# Designing a nanobody against a YcfA family protein

The starting design was a 120-residue nanobody (VHH) that sat against a helix of its target, a YcfA family protein, using all three CDR loops. Every structure and binding effect described here was predicted by computation, and none was measured.

Target sequence: MPAWKAIKWRELVIFLKEAGFEGPYSGGKHQYLVKGELKLTIPNPHEADISIGLLSKILKQAHISRDEWEKL

Starting nanobody: EVQLVESGGGLVQPGGSLRLSCTTSTSVLSFSLMGWYRQAPGKQRELVASIWRDGTTIYADSMKGRFTISRDNARNTVFLEMNNLTTEDTAVYYCNAYLLIAPGRLQEYWGQGTQVTVSS

Predicted structure:
């Protein structure tokens, strides 16, 4: 299960795609994923981990609860 | 057991082109993500290009328009086509892949690397 902690950018995107998002797509200076009408802005690719604080904000915007995240 | 084997590196003149191959021991479509990274002497390893299972590709900004990632599913191979090479592209190039081995569990794999040298 993806843990509720800092995560690599590529791992975040892999698990979001497992949750039904498509992408990533480039929107100029930002990347985004889509699921139906929802557009989810995410950071650009990098080697540094995505902090748990940023992860929490992204999952909130994606309408993914902590319980749903940990069950992916 | 999953293995990634890079080939196609070598010496090339500035302005030249080179195609790298990464052959896998399993179907390339079994991986959630495959990609190419490079590491130049004295520098940190950096992303070059990635290809997702659904065919979506991502490139590092510095590689845009010069490099192309692609795959041949029948041959279990991912390619990196590199054009207009400069000495700044000299590095060891690594193939990387992620396999979802169970719900919520990713396994990361790396190849051994292939040297690309662009000499003036």
């Amino acid at each position: 299960m993806p843990a509720w902690k800092a995560i690599k950018w590529r791992e975040l995107v892999i698990f979001l795609k497992e949750a039904g998002f498509e992408g990533p797509y480039s929107g100029g200076k930002h990347q985004y994923l889509v699921k139906g009408e929802l557009k989810l802005t995410i950071p650009n690719p990098h080697e540094a981990d995505i902090s748990i604080g940023l992860l929490s904000k992204i999952l909130k915007q994606a309408h993914i609860s902590r319980d749903e995240w940990e069950k992916l | 057991e999953v293995q990634l084997v890079e080939s196609g590196g070598g010496l090339v003149q500035p302005g030249g082109s080179l195609r790298l191959s990464c052959t896998t021991s399993t179907s390339v479509l079994s991986f959630s993500l495959m990609g190419w990274y490079r590491q130049a002497p004295g520098k940190q390893r950096e992303l070059v290009a990635s290809i997702w299972r659904d065919g979506t590709t991502i490139y590092a900004d510095s590689m845009k328009g010069r490099f192309t990632i692609s795959r041949d599913n029948a041959r279990n191979t991912v390619f990196l086509e590199m054009n207009n090479l400069t000495t700044e592209d000299t590095a060891v190039y690594y193939c990387n892949a992620y396999l979802l081995i169970a719900p919520g569990r990713l396994q990361e794999y790396w190849g051994q690397g292939t040297q690309v040298t662009v000499s003036s």

Numbering runs sequentially along each chain, without an antibody scheme.

Binder S32, L33, W52, Y98 and L106 surrounded target I14, while binder Y37 and Y98 hydrogen-bonded to target R10. Salt bridges joined binder D54 to target K17, and binder E108 to target K8 and R10. Beyond the helix, CDR2 covered the target's G23–P24 loop, and the backbone of binder G104 hydrogen-bonded to both ends of the target chain.

Each design was compared with its parent, the best design up to that point.

## Design 1: S32N and L33I

In CDR1, S32 had touched target I14, and L33 had touched target R10 and I14. The two changes were predicted to weaken binding and were dropped. No reliable binding mode emerged, so contacts could not show which change was responsible.

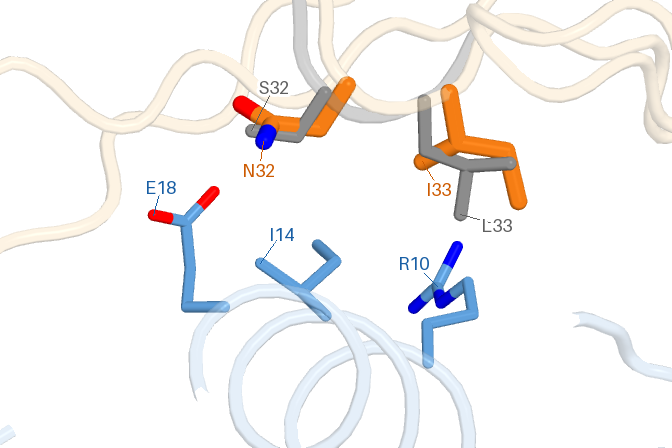
S32N and L33I near target R10, I14 and E18, with old side chains gray, new ones orange and target residues blue. Throughout, dashed lines are the polar contacts of just the one model drawn; the text counts only contacts that most of the models share.

## Design 2: L100G

L100 in CDR3 had rested against target E18. Removing its side chain left predicted affinity about the same, and the parent stayed. Glycine made no lasting contact, suggesting that the leucine contributed little on balance.

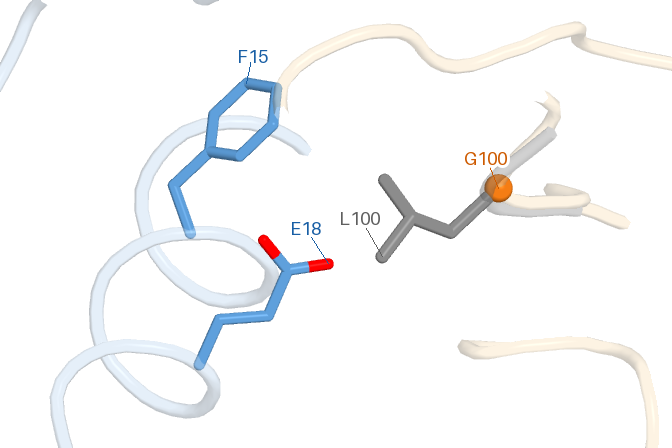
L100G beside target F15 and E18.

## Design 3: D54V and I58T

In CDR2, D54 had paired with target K17, and I58 had leaned on target P24. The modelled interaction got much weaker, and neither change was kept. The nanobody could not be placed confidently; losing the charge pair, a nonpolar contact or both may have been the cause.

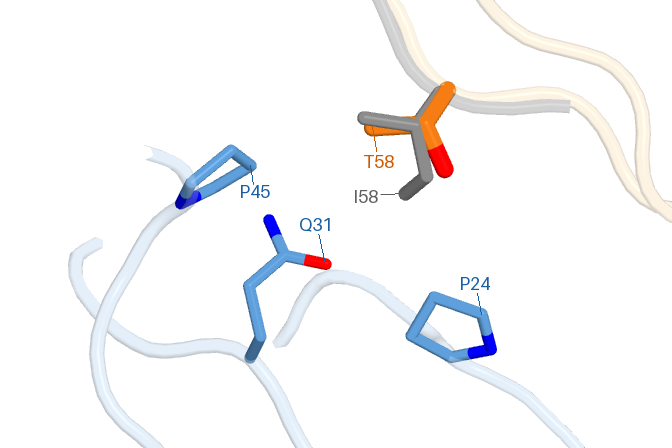
I58T laid onto the parent's pose, near target P24, Q31 and P45.

## Design 4: W52F and T56G

Binder W52 had spanned target W9, V13, I14, K17 and P24, while T56 had met target G23 and P24. The pair brought no clear predicted gain or loss and was set aside. F52 retained target V13, K17 and P24, G56 made no steady contact, and binder I58 reached target W9. A smaller ring apparently sufficed.

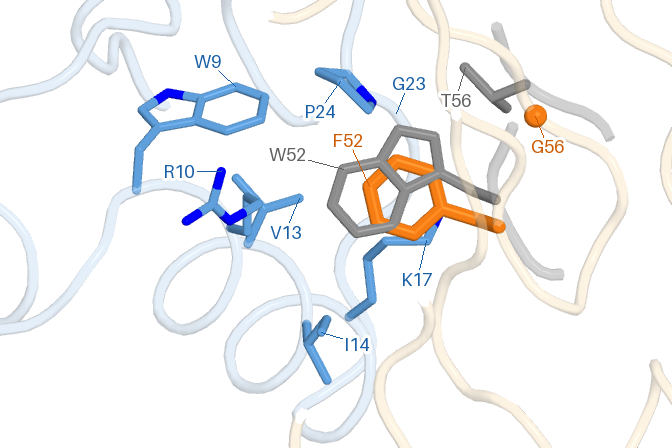
W52F and T56G with target W9, V13, I14, K17, G23 and P24.

## Design 5: Y98E

Y98 in CDR3 had hydrogen-bonded to target R10 and lain against R10, E11 and I14. Glutamate was predicted to destabilize the complex and was rejected. No dependable arrangement was found. Although an acid might pair with target R10, it offered less nonpolar surface and may have been repelled by target E11.

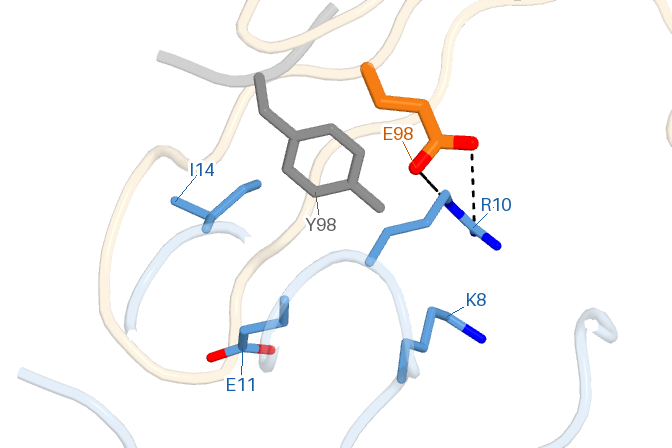
Y98E among target K8, R10, E11 and I14.

## Design 6: L106F

L106 in CDR3 had contacted target E11, I14 and F15. With phenylalanine, the modelled interaction was essentially unchanged, so the parent remained. The ring kept target I14 and F15 but lost E11, and its extra bulk seemed to add nothing.

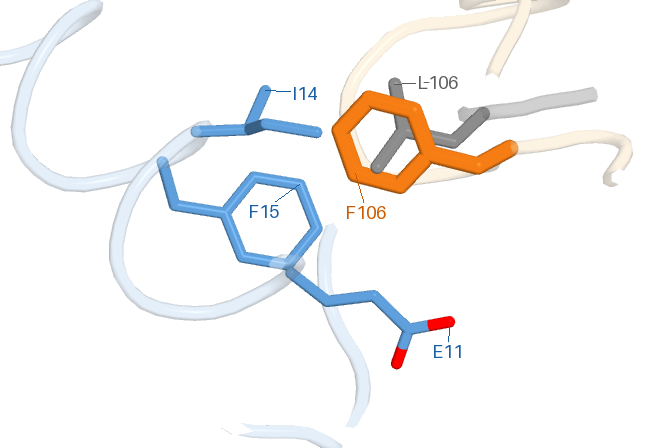
L106F beside target E11, I14 and F15.

## Design 7: W52F and T56V

Binder W52 had bridged the target helix and P24, with T56 alongside on target G23 and P24. These changes were predicted to strengthen binding, and the design became the parent. F52 touched target V13, K17 and P24, V56 touched target G23, and binder I58 gained target W9, although binder L33 lost target R10.

Only position 56 differed from design 4, so valine outdid glycine in this setting, perhaps by laying nonpolar surface against the target loop.

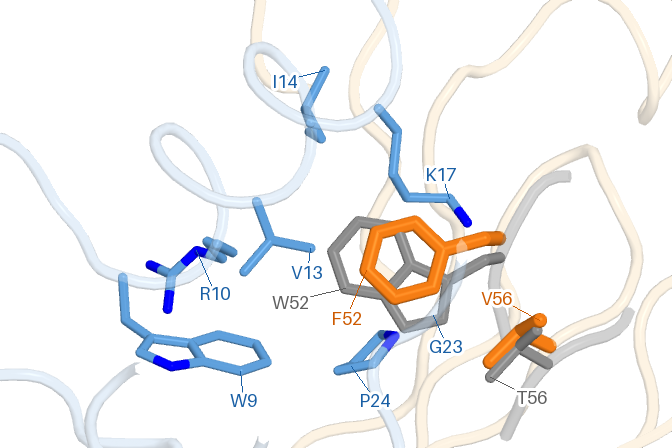
W52F and T56V with target W9, V13, I14, K17, G23 and P24.

## Design 8: L33Y and Y98S

In the new parent, binder L33 had touched target I14, while Y98 had contacted target I14 and hydrogen-bonded to R10. Predicted affinity increased, and both changes were carried forward. Y33 covered target R10 and I14, which S98 only grazed. Elsewhere, binder R45 formed a salt bridge with target E47, binder F52 reached target W9, and binder I58 reached target Q31.

The small serine may have made room for a ring supplied from CDR1, but neither change was tested alone on that parent.

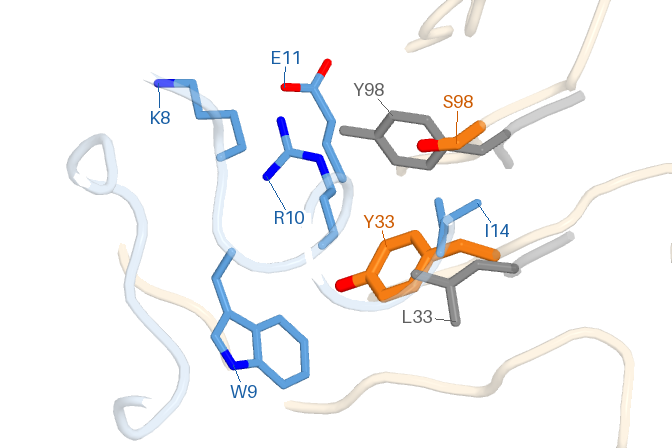
L33Y and Y98S near target W9, R10, E11 and I14.

## Design 9: L100G

By now, binder L100 lay against target F15. Glycine was predicted to stabilize the complex and was adopted. G100 scarcely met the target, but binder P103 settled against target F15, W69 and L72. Binder G104 lost its backbone bonds to target M1 and L72, and binder V56 lost a contact with target P24.

Glycine's flexibility probably let CDR3 rearrange. The same change had been neutral in design 2, so its effect depended on the surrounding sequence.

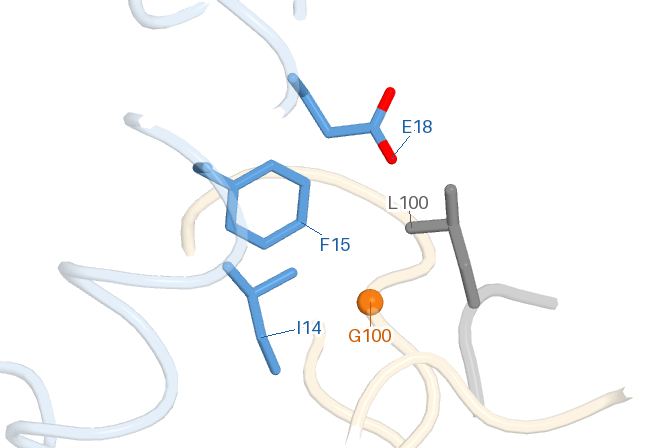
L100G near target I14, F15 and E18.

## Design 10: F52I

Binder F52 had contacted target W9, V13, I14, K17 and P24. Isoleucine caused a large predicted loss and was discarded. No convincing complex was obtained. Since tryptophan and phenylalanine were both accommodated, this site probably needed a broad, flat ring.

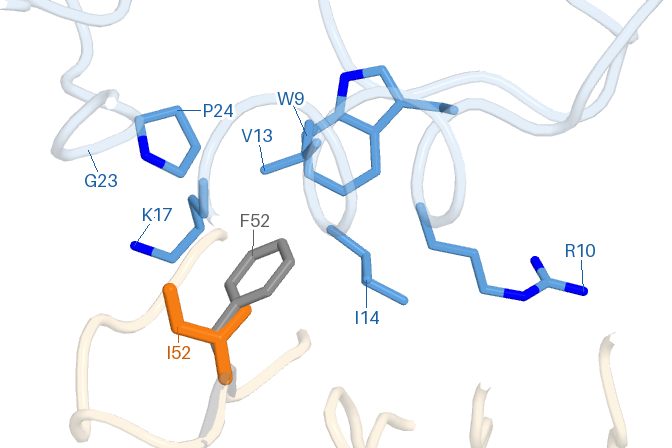
F52I laid onto the parent's pose, with target W9, V13, I14, K17 and P24.

## Design 11: D54M

Binder D54 had formed the salt bridge with target K17. Predicted affinity decreased sharply with methionine, and the parent stayed. The binding mode became uncertain. This single change showed that aspartate mattered, most likely for its negative charge.

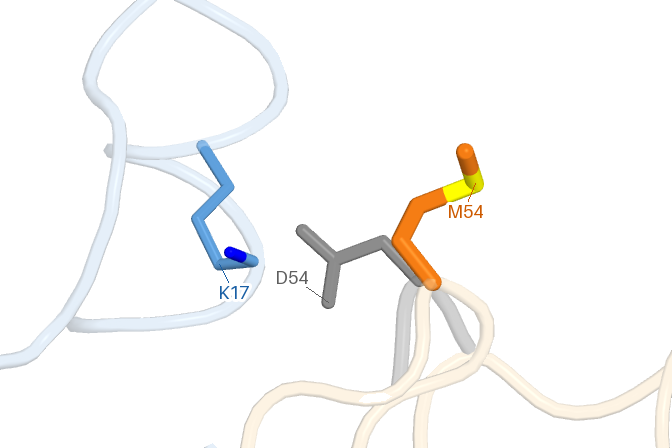
D54M laid onto the parent's pose, beside target K17.

## Design 12: S50Y and G104S

S50 in CDR2 had only brushed target W9, and the backbone of G104 in CDR3 had hydrogen-bonded to target E11. Together the changes were predicted to weaken binding greatly, and both were dropped. Without a reliable placement, the cause stayed open: tyrosine may have crowded the interface, or serine may have distorted the loop.

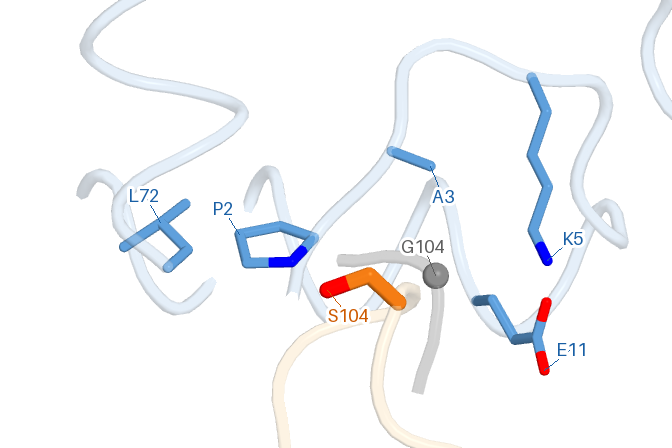
G104S near target P2, A3, K5, E11 and L72.

## Design 13: P103E

Binder P103 had nestled against target F15, W69 and L72. Glutamate was predicted to destabilize the complex severely and was not kept. No trustworthy pose remained. A charge probably suited this hydrophobic patch poorly, and the loop also lost proline's rigidity.

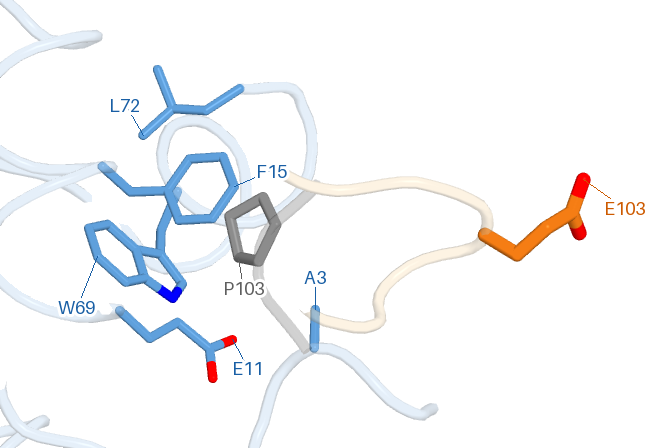
P103E laid onto the parent's pose, with target F15, W69 and L72.

## Design 14: S98L

Binder S98 had made only glancing contact with target R10. The modelled interaction got weaker with leucine, so serine stayed. L98 touched target R10 and I14, and binder Y37 and N96 gained contacts with R10. However, binder P103 left its hydrophobic patch for a backbone bond to target M1. Added bulk apparently cost more along CDR3 than it gained locally.

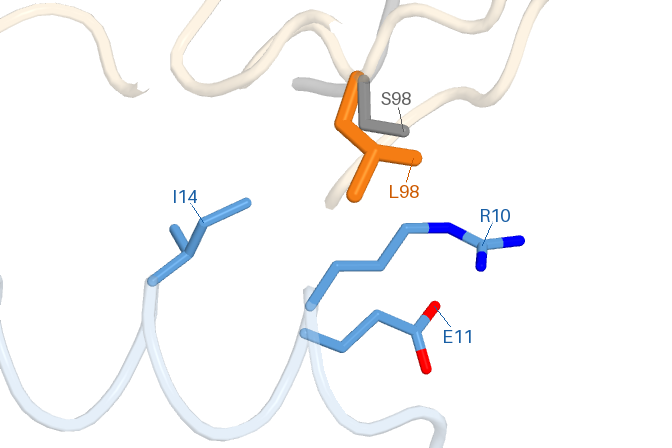
S98L beside target R10, E11 and I14.

## Design 15: Y33T

Binder Y33 had covered target R10 and I14. Threonine gave a predicted loss and was rejected. It reached only I14, and binder F52 lost its own contact with that target residue. The short side chain presumably could not span the surface that the ring had.

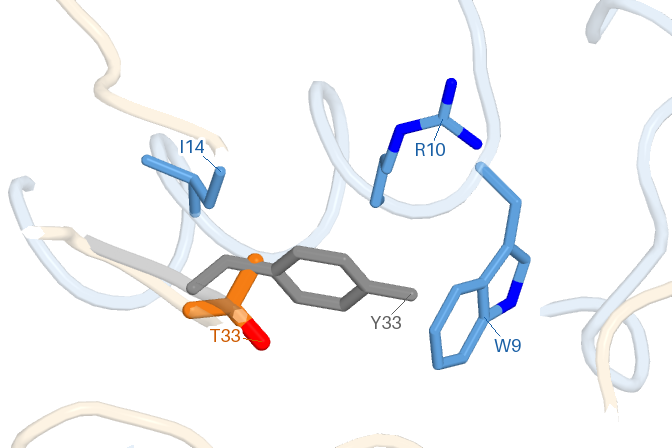
Y33T near target W9, R10 and I14.

## Design 16: D54V and I101L

Binder D54 had paired with target K17, while I101 in CDR3 had skimmed target F15 and L72. Predicted affinity decreased greatly, and the parent was retained. V54 hardly reached target K17, L101 remained peripheral, and binder D61 gained a hydrogen bond to target N44. Given design 11, the missing salt bridge was the likelier cause, though these two changes were not separated.

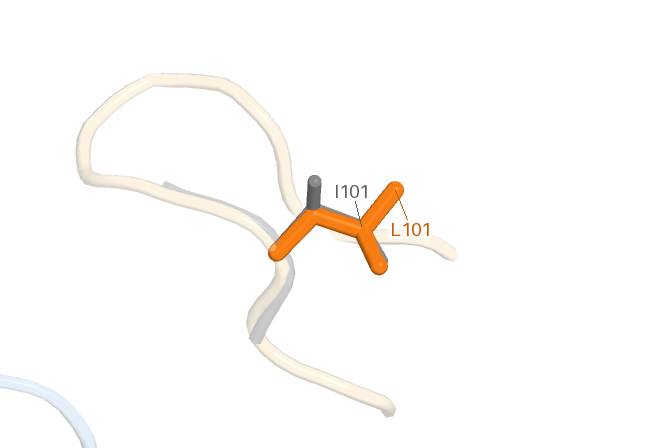
I101L, with no target residue near enough to be drawn.

## The final design

Design 9 was the best overall, carrying L33Y, W52F, T56V, Y98S and L100G. Its predicted binding was much stronger than that of the starting design, and its interface was modelled with moderate confidence.

Final nanobody: EVQLVESGGGLVQPGGSLRLSCTTSTSVLSFSYMGWYRQAPGKQRELVASIFRDGVTIYADSMKGRFTISRDNARNTVFLEMNNLTTEDTAVYYCNASLGIAPGRLQEYWGQGTQVTVSS

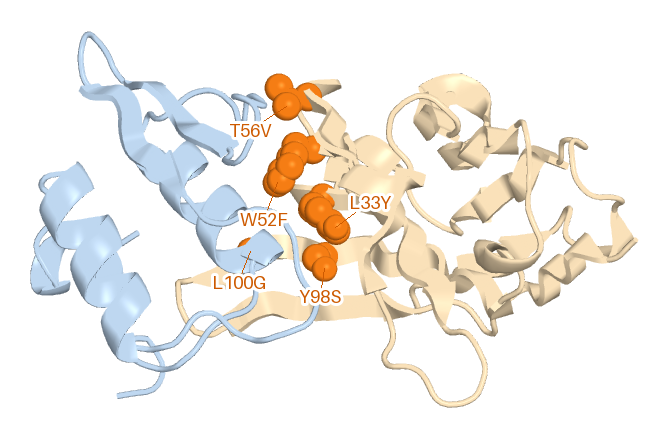
The final complex, with the target pale blue, the binder pale orange and side chains that differ from the start as orange spheres.

## What this target wanted from a binder

The predictions favored aromatic rings at binder positions 33 and 52, covering the target helix around I14, and aspartate at 54, facing target K17. Beside them, nonpolar binder V56 and I58 covered the target's G23–P24 loop. Binder Y37 and E108 supplied polar partners for target R10, though neither was varied.

In CDR3, the predictions favored small residues at 98 and 100 once Y33 was present, with proline at 103 against target F15, W69 and L72.

They argued against removing the acid at binder 54, replacing either ring with a smaller branched side chain, putting glutamate at 98 or 103, or combining S50Y with G104S. Extra local contacts were no guarantee of a predicted gain when they came at the expense of the loop's fit elsewhere.